A minibinder against cilia- and flagella-associated protein 20

An arginine on one strand of cilia- and flagella-associated protein 20 offers a binder both a positive charge and a long side chain to lean against. Other arginines lie nearby, and the site continues into loops bearing polar and aromatic residues. The binder is a three-helix protein of 63 residues. All structures and outcomes here are computed rather than measured, with the effect of each change inferred from a model of the complex.

Target sequence: MFKNTFQSGFLSILYSIGSKPLQIWDKKVRNGHIKRITDNDIQSLVLEVEGTNVSTTYITCPADPKKTLGIKLPFLVMIIKNLKKYFTFEVQVLDDKNVRRRFRASNYQSTTRVKPFICTMPMRLDDGWNQIQFNLSDFTRRAYGTNYIETLRVQIHANCRIRRVYFSDRLYSEDELPAEFKLYLPVQNKAKQ

Starting binder sequence: NKEKLREALLDLRDKVIEKFGKNQANAIKIFEVKDIIDEILEQEDGEKIEKLLKELIEVVLSQ

A model of the two together, with the target as the first chain:
């Protein structure tokens, strides 16, 4: 999808306030829901992905299973809220040996497991809203000894609330982020430091 | 036939989700089934496909 586009700075693939936040996503739901709601902590619209089984309720991007994102930017950043429930996400990348590698992170797993095509790893969420940052080049090198080429697919499972998912060319400090990429909108109070 | 194999595997995936998907305790089984099916569908080597099919059956039947 993005392979033929200029890629520098930031590339957003989900924003909860947007007119069609799931425009490039597909939804799968069993015994749960995916809906846009107001989150009281930030007093703003967020996308809630909730289900009794994390494996069966999710959003996936691109929507078409035959397509891939083609995003070369190496940092995947997610702004998500911990719902004090099990949570999982996946990202699939292409490496320089032309192998598709999936990384799955969950808050209910205690050890990292590396298989030829999938690496599963623990992820810890703090209470409330989190900024989760993944260096996909680093993960690919550390898990497989290969170089990251591009991201093919992102998949976010129950249970979470999502504000934004984006890629960047490097990690940016809070002061460097454009206002629309910050957790709190510019009108809201920044004094929570 | 690769297309018929794809249809059968996706049907199996849907049946596993239907049977096991109401209970969070089965999340790992469902992930493993999906992962093995995805790997089979990307594989060209018949020997590797056969090994993956055996693994898939073991996962589906496990407790």
């Amino acid at each position: 999808m993005f392979k033929n586009t200029f890629q520098s700075g930031f590339l957003s693939i989900l924003y909860s306030i947007g007119s069609k936040p799931l425009q490039i996503w597909d939804k799968k739901v069993r015994n749960g829901h995916i809906k846009r709601i107001t989150d009281n902590d930030i007093q703003s619209l967020v996308l809630e992905v909730e289900g009794t089984n994390v494996s069966t309720t999710y959003i996936t991007c691109p929507a078409d299973p035959k397509k891939t994102l083609g995003i070369k930017l190496p940092f995947l950043v997610m702004i998500i809220k911990n719902l004090k429930k099990y949570f999982t996400f996946e990202v699939q990348v292409l490496d320089d040996k032309n192998v598709r590698r999936r990384f799955r992170a969950s808050n209910y797993q205690s050890t990292t497991r590396v298989k030829p095509f999938i690496c599963t790893m623990p992820m810890r969420l703090d209470d409330g809203w989190n900024q989760i940052q993944f260096n996909l080049s680093d993960f690919t090198r550390r898990a497989y000894g290969t170089n990251y080429i591009e991201t093919l697919r992102v998949q976010i499972h129950a249970n979470c609330r999502i504000r934004r998912v984006y890629f960047s060319d490097r990690l940016y400090s809070e002061d460097e982020l454009p206002a629309e990429f910050k957790l709190y909108l510019p009108v809201q109070n920044k004094a929570k430091q | 036939n690769k297309e018929k194999l794809r249809e059968a595997l996706l049907d199996l995936r849907d049946k596993v989700i239907e049977k096991f998907g109401k209970n969070q305790a089965n999340a790992i089984k469902i992930f493993e089934v999906k992962d093995i099916i995805d790997e089979i569908l990307e594989q060209e080597d018949g020997e590797k496909i056969e090994k993956l099919l055996k693994e898939l059956i073991e996962v589906v039947l496990s407790q």

The binder initially presents its second helix, where Phe31 and Asp35 both meet that arginine, the target's Arg104. Each design alters the working design, the best found up to that point, and is compared with it.

1. Think of Q24Y as a large predicted downgrade to binding. The binder's Gln24, early in helix 2, hydrogen-bonds to the backbone of the target's Val54 and rests against Val54 and Tyr86. With tyrosine, the model cannot place the binder reliably, so the new contacts are unknown. A rigid ring may be unable to follow the flexible amide to that backbone. Gln24 stays.

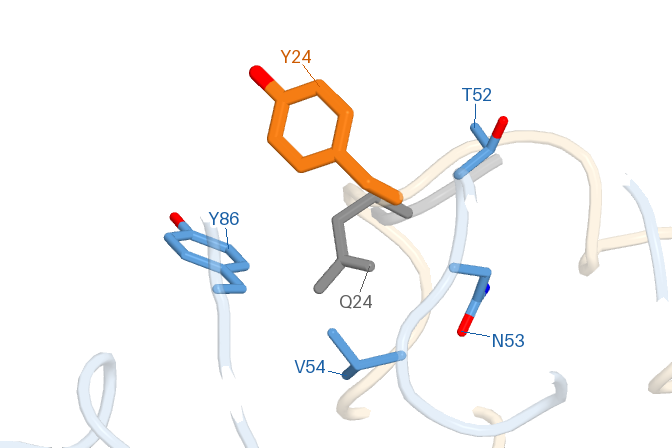
Q24Y beside the target's Asn53, Val54 and Tyr86, with the old side chain in gray, the new one in orange and target residues in blue. In every panel, a dashed line is a polar contact in that particular model; only those that persist from model to model count as bonds in the text.

2. Relative to the working design, A27V is predicted to bind worse. Ala27, in the binder's helix 2, only grazes the target's Asn53, Val54 and Ser55. Valine reaches the target's Tyr86 and Tyr108, but the binder's Gln24 loses its packing against Val54. The added bulk seems to gain contact at a neighbor's expense, and alanine is retained.

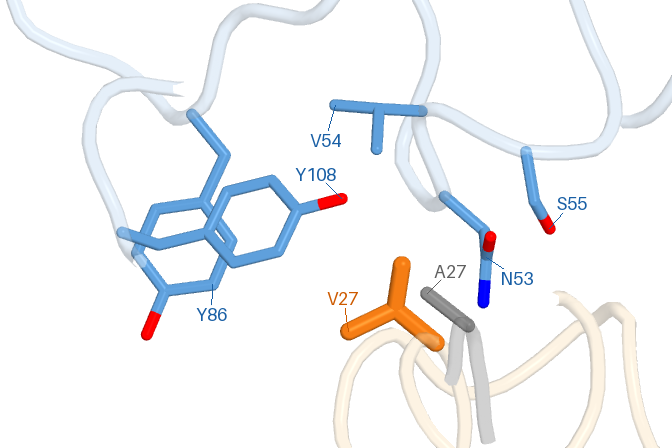
A27V with the target's Val54, Ser55, Tyr86 and Tyr108.

3. In essence, K22D pushes predicted binding upward. Lys22, in the binder's loop between helices 1 and 2, merely brushes the target's Asn31 and Thr52. Aspartate forms a salt bridge with the target's Arg30 and a backbone hydrogen bond with Thr52. The binder's Glu18 and Gly21 gain backbone hydrogen bonds with Arg30 and Thr56 respectively, although its Ile17 leaves Arg30. Reversing the charge beside an arginine plausibly helps the whole loop settle. K22D enters the working design.

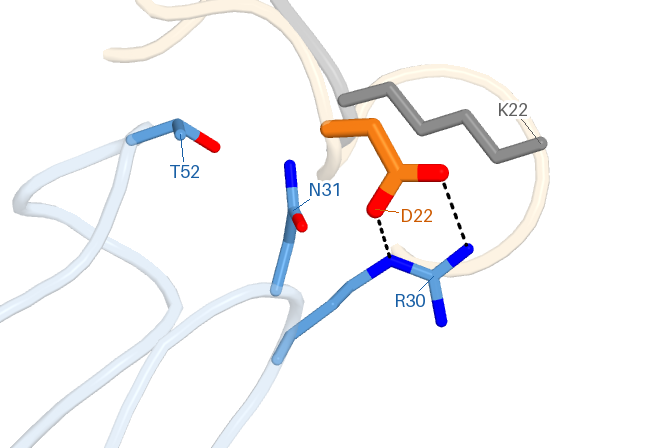
K22D with the target's Arg30, Asn31 and Thr52.

4. E32Q is best read as neutral for predicted binding. Position 32 belongs to the binder's helix 2, yet neither glutamate nor glutamine keeps a lasting contact with the target, so removing the charge has little to disturb. Glu32 remains.

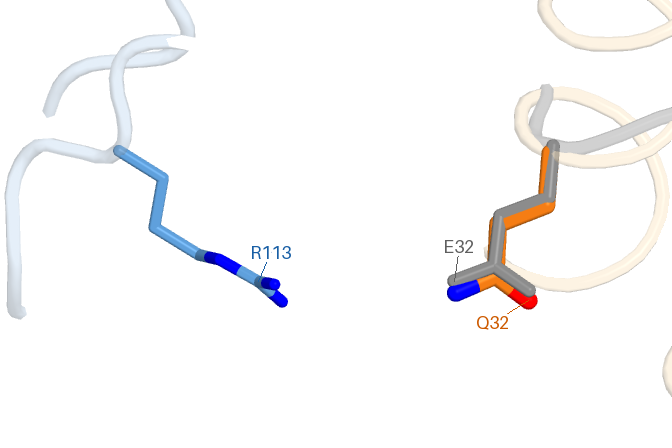
E32Q near the target's Arg113.

5. Compared with the working design, F31D is expected to bind far worse. The binder's Phe31 lies against the target's Ser55, Thr88, Arg104 and His157. Aspartate still touches Arg104 and hydrogen-bonds to Ser55 and Tyr108, but abandons Thr88 and His157. Farther off, the binder's Gly21 and Asp22 lose backbone hydrogen bonds and its Gln24 loses packing on Val54. New contacts, including a salt bridge from the binder's Glu32 to the target's Arg113, apparently cannot replace a broad nonpolar ring. The change is dropped.

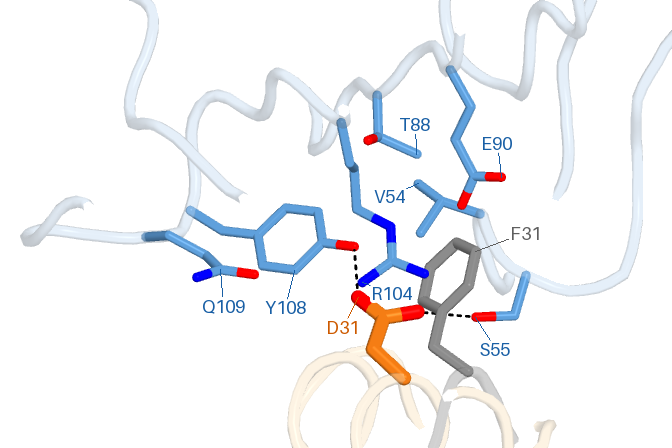
F31D among the target's Ser55, Thr88, Arg104 and Tyr108.

6. Taken together, F20L+D22L+E55W drives predicted binding sharply downward. The binder's Phe20 in helix 1 and Glu55 in helix 3 have only glancing contacts, and their replacements have no persistent ones. Leu22 lies against the target's Arg30, Asn53 and Thr56, but gives up the salt bridge and backbone hydrogen bond of Asp22. The binder's Glu18 also lets go of Arg30, which pairs with the binder's Asp14 instead. Disruption of this polar network is a likely cause, though the three changes cannot be separated. None is kept.

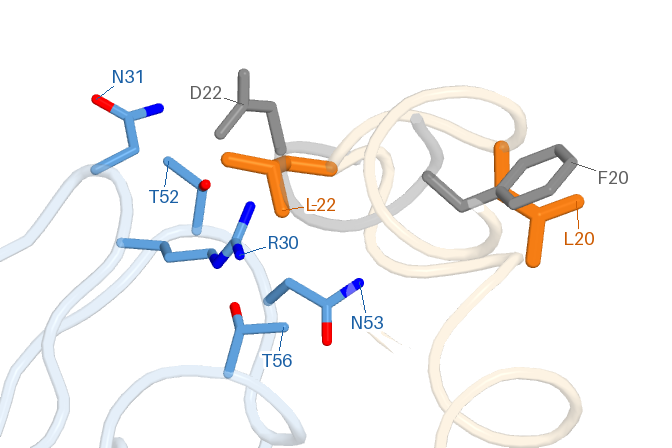
D22L and F20L with the target's Arg30, Thr52, Asn53 and Thr56.

7. Think of E42Q as a predicted upgrade to binding. The binder's Glu42, late in helix 2, pairs with the target's Arg100 in the starting design but hardly reaches it in the working one. Glutamine settles against Arg100 and Phe117. The binder's Asp38 also gains packing on the target's Arg102, and its loop tightens against Arg30 and Asn53. A neutral amide may sit more comfortably than a carboxylate beside the phenylalanine ring. E42Q is carried forward.

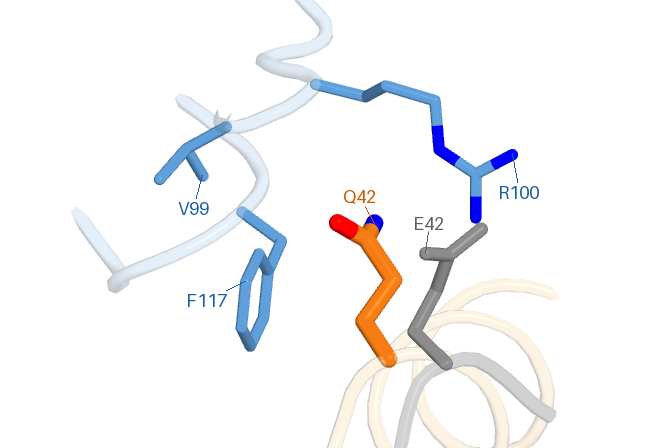
E42Q with the target's Val99, Arg100 and Phe117.

8. Relative to the working design, N23D+A25K+K34E is predicted to bind better. Asp23 preserves the binder loop's backbone hydrogen bond with the target's Asn53, while position 25 in helix 2 stays clear of the target. Farther along that helix, Lys34 gives up a hydrogen bond to the backbone of the target's Ser55, and Glu34 only skims Arg102. These contacts do not explain the gain. A more negative binder may suit the arginine-rich site, but no change can be credited alone. All three are adopted.

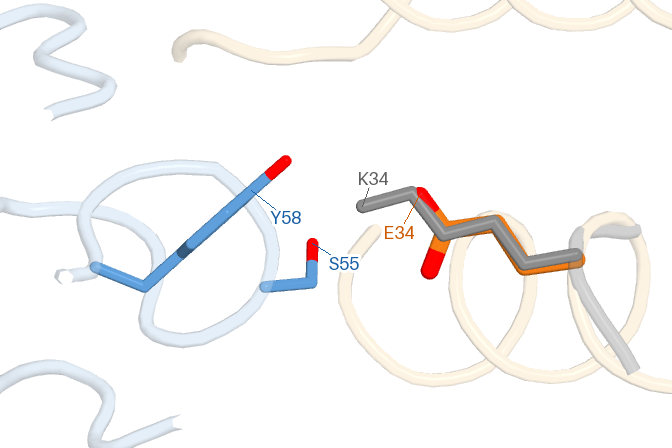
K34E with the target's Ser55 and Tyr58.

9. Put simply, F31A pushes predicted binding downward. The binder's Phe31 now covers the target's Val54 as well as Ser55, Thr88, Arg104 and His157, whereas alanine makes only faint contact with Ser55 and Arg104. The binder's Ala27 and Ile28 find new contacts, but its Gly21, Gln24 and Gln42 lose others. As with aspartate, removing the ring seems to unsettle the wider interface. The milder penalty may reflect that alanine brings no charge into this patch. Phe31 stays.

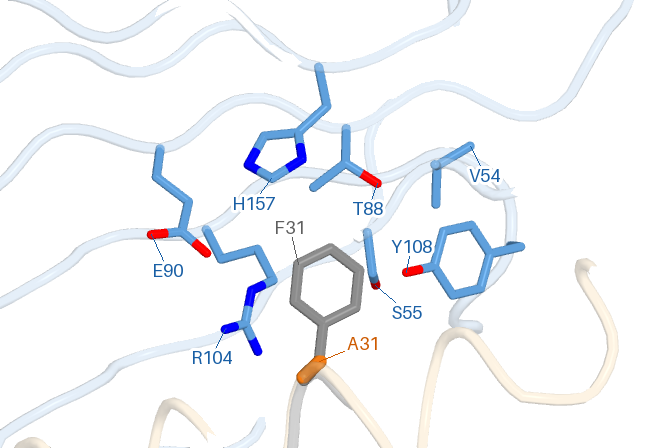
F31A among the target's Val54, Ser55, Thr88, Arg104 and His157.

10. I17K+F31H+Q42E amounts to a major downgrade in modelled binding. In the binder's helix 1, Ile17 rests on the target's Thr56, which lysine scarcely touches. His31 keeps Ser55 and Arg104 and hydrogen-bonds to Tyr108, but loses Val54, Thr88 and His157. Glu42 forms a salt bridge with the target's Arg100 in place of the hydrogen bond that Gln42 makes to its backbone. Reduced nonpolar contact may contribute, and the last change reverses an earlier gain, but their shares are unknown. The set is discarded.

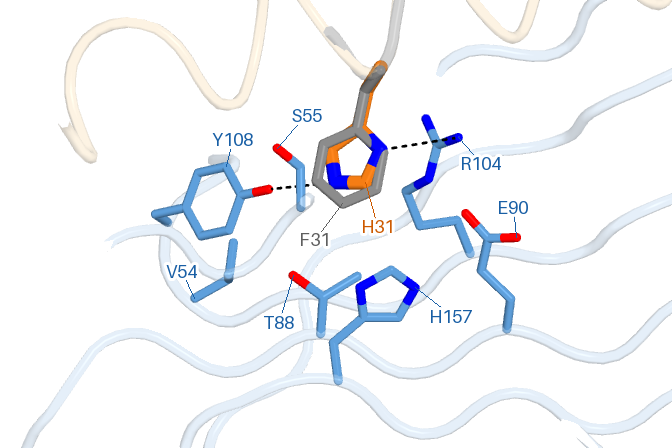
F31H with the target's Ser55, Thr88, Arg104, Tyr108 and His157.

11. Against the working design, K2R is expected to bind about the same. Position 2, at the start of the binder's helix 1, makes no sustained target contact with either residue, and its positive charge is conserved. Lys2 is retained.

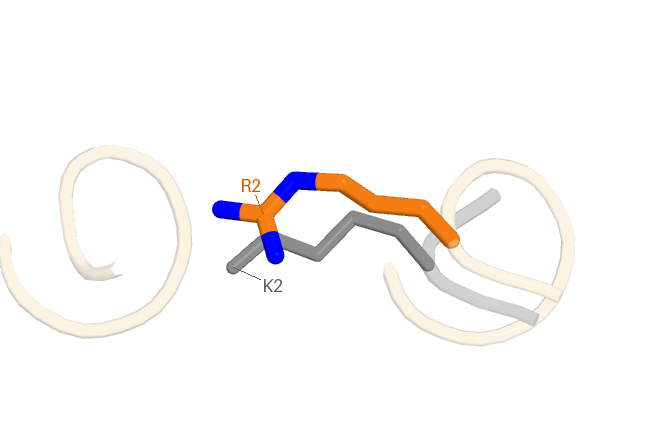
K2R, with no target residue close enough to be drawn.

12. Overall, D22E+I30Q+E39V pushes predicted binding steeply downward. The binder's Glu22 keeps the salt bridge with the target's Arg30 and the backbone hydrogen bond with Thr52, but no longer nestles against Arg30. In helix 2, Ile30 lies on the target's Ser55 and Thr56, whereas glutamine hydrogen-bonds to Asn53 and Ser55. Val39 still touches the target's Phe117, as Glu39 does, yet the binder's Gln42 loses its hold on both Phe117 and Arg100. Lost packing in several places could account for the decline, with no single change isolated. All are rejected.

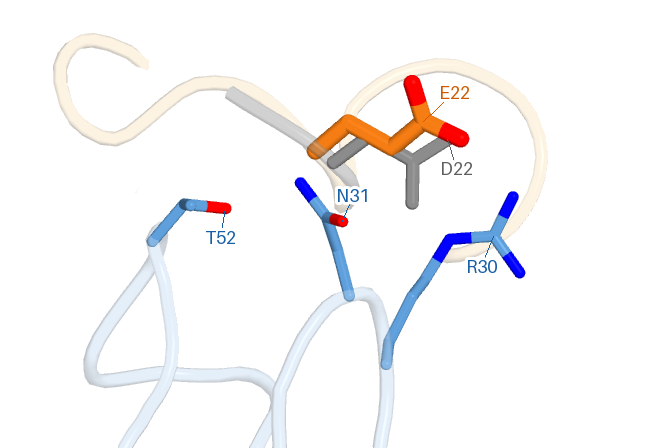
D22E with the target's Arg30, Asn31 and Thr52.

13. Think of A27Y+F31W+Q42F as a large predicted downgrade to binding. The binder's Tyr27 reaches the target's Val54, Tyr86 and Tyr108, while its Gln24 loses packing on Asn53 and Val54, echoing the effect of valine at position 27. Trp31 retains most of the phenylalanine's contacts and adds a hydrogen bond to Tyr108. Phe42 leans on the target's Arg100 but loses Phe117 and the hydrogen bond to the Arg100 backbone. The enlarged side chains may crowd the interface, though tryptophan cannot be judged separately. The working design stands.

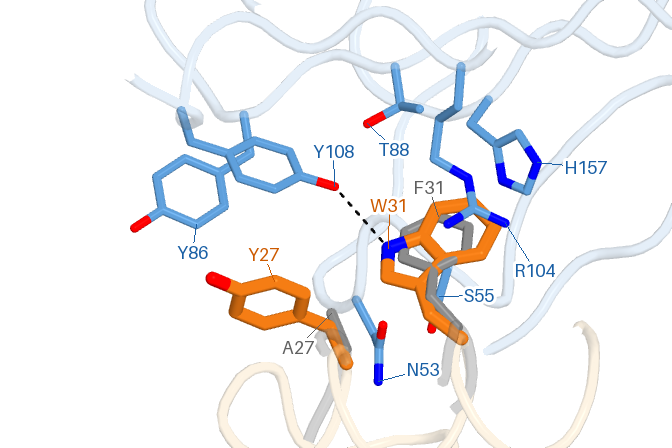
F31W and A27Y with the target's Ser55, Tyr86, Arg104, Tyr108 and His157.

14. Relative to the working design, L41F is predicted to bind much the same. Although it sits next to Gln42 in the binder's helix 2, neither leucine nor phenylalanine holds a contact with the target. Leu41 stays.

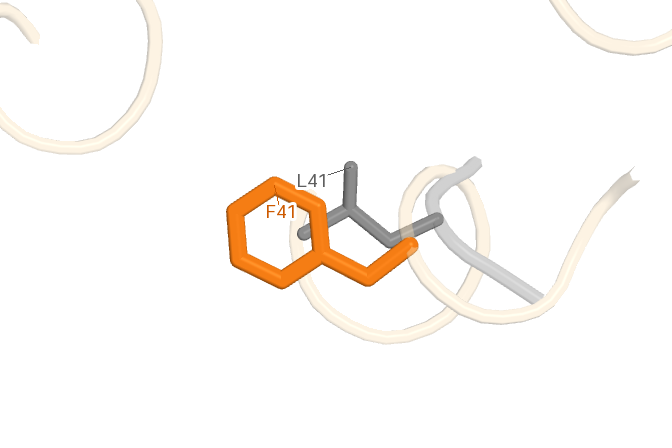
L41F, with no target residue within drawing range.

15. In effect, E18A leaves predicted binding about where it is. The binder's Glu18, in helix 1, makes both a salt bridge and a backbone hydrogen bond with the target's Arg30. Alanine keeps only the backbone bond. The salt bridge appears dispensable, perhaps because the binder's Asp22 already pairs with the same arginine. Glu18 is retained.

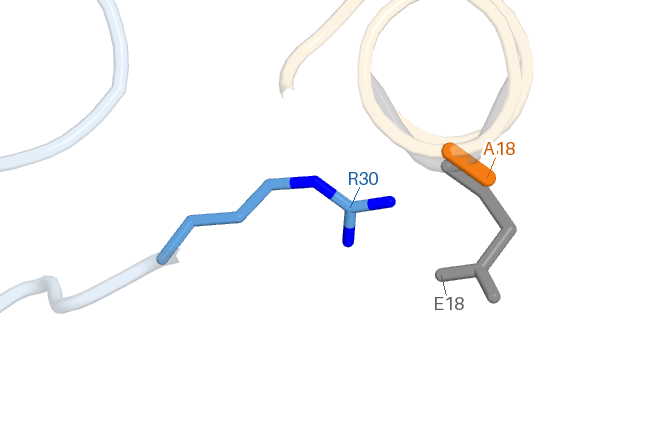
E18A with the target's Arg30.

The best design overall is design 8, which carries K22D+N23D+A25K+K34E+E42Q. It is predicted to bind far better than the starting design, and its interface is modelled with confidence.

Final binder sequence: NKEKLREALLDLRDKVIEKFGDDQKNAIKIFEVEDIIDEILQQEDGEKIEKLLKELIEVVLSQ

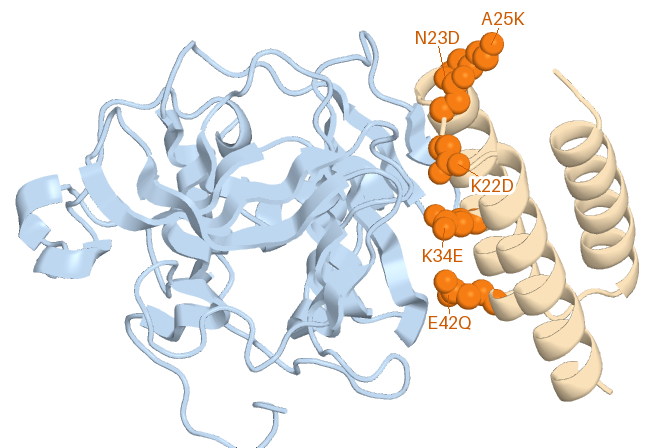
The whole final complex, with the target in pale blue, the binder in pale orange and the side chains that differ from the start as orange spheres.

For this target, the predictions favor a nonpolar center flanked by polar and acidic contacts. The center is a phenylalanine at binder position 31, covering the target's Val54, Ser55, Thr88, Arg104 and His157. Beside it, the binder's Ile30 and Ile17 meet the target's loop around Thr56, although neither is tested alone. Glutamine is preferred at binder position 24, reaching the backbone of the target's Val54, with a small residue at position 27 that leaves it undisturbed.

On one flank, the models favor aspartate at binder position 22, facing the target's Arg30, in a loop whose backbone hydrogen bonds reach Thr52, Asn53 and Thr56. On the other, the binder's Asp35 and Asp38 pair with the target's Arg102, and Asp35 also with Arg104, though neither is varied here. Acid is not preferred everywhere: binder position 42 fares better as a neutral glutamine against the target's Arg100 and Phe117.

The predictions argue against shrinking or charging binder position 31, adding bulk at 27, placing tyrosine at 24, and leaving lysine at 22. The changes tried at positions 2, 18, 32 and 41 make little computed difference.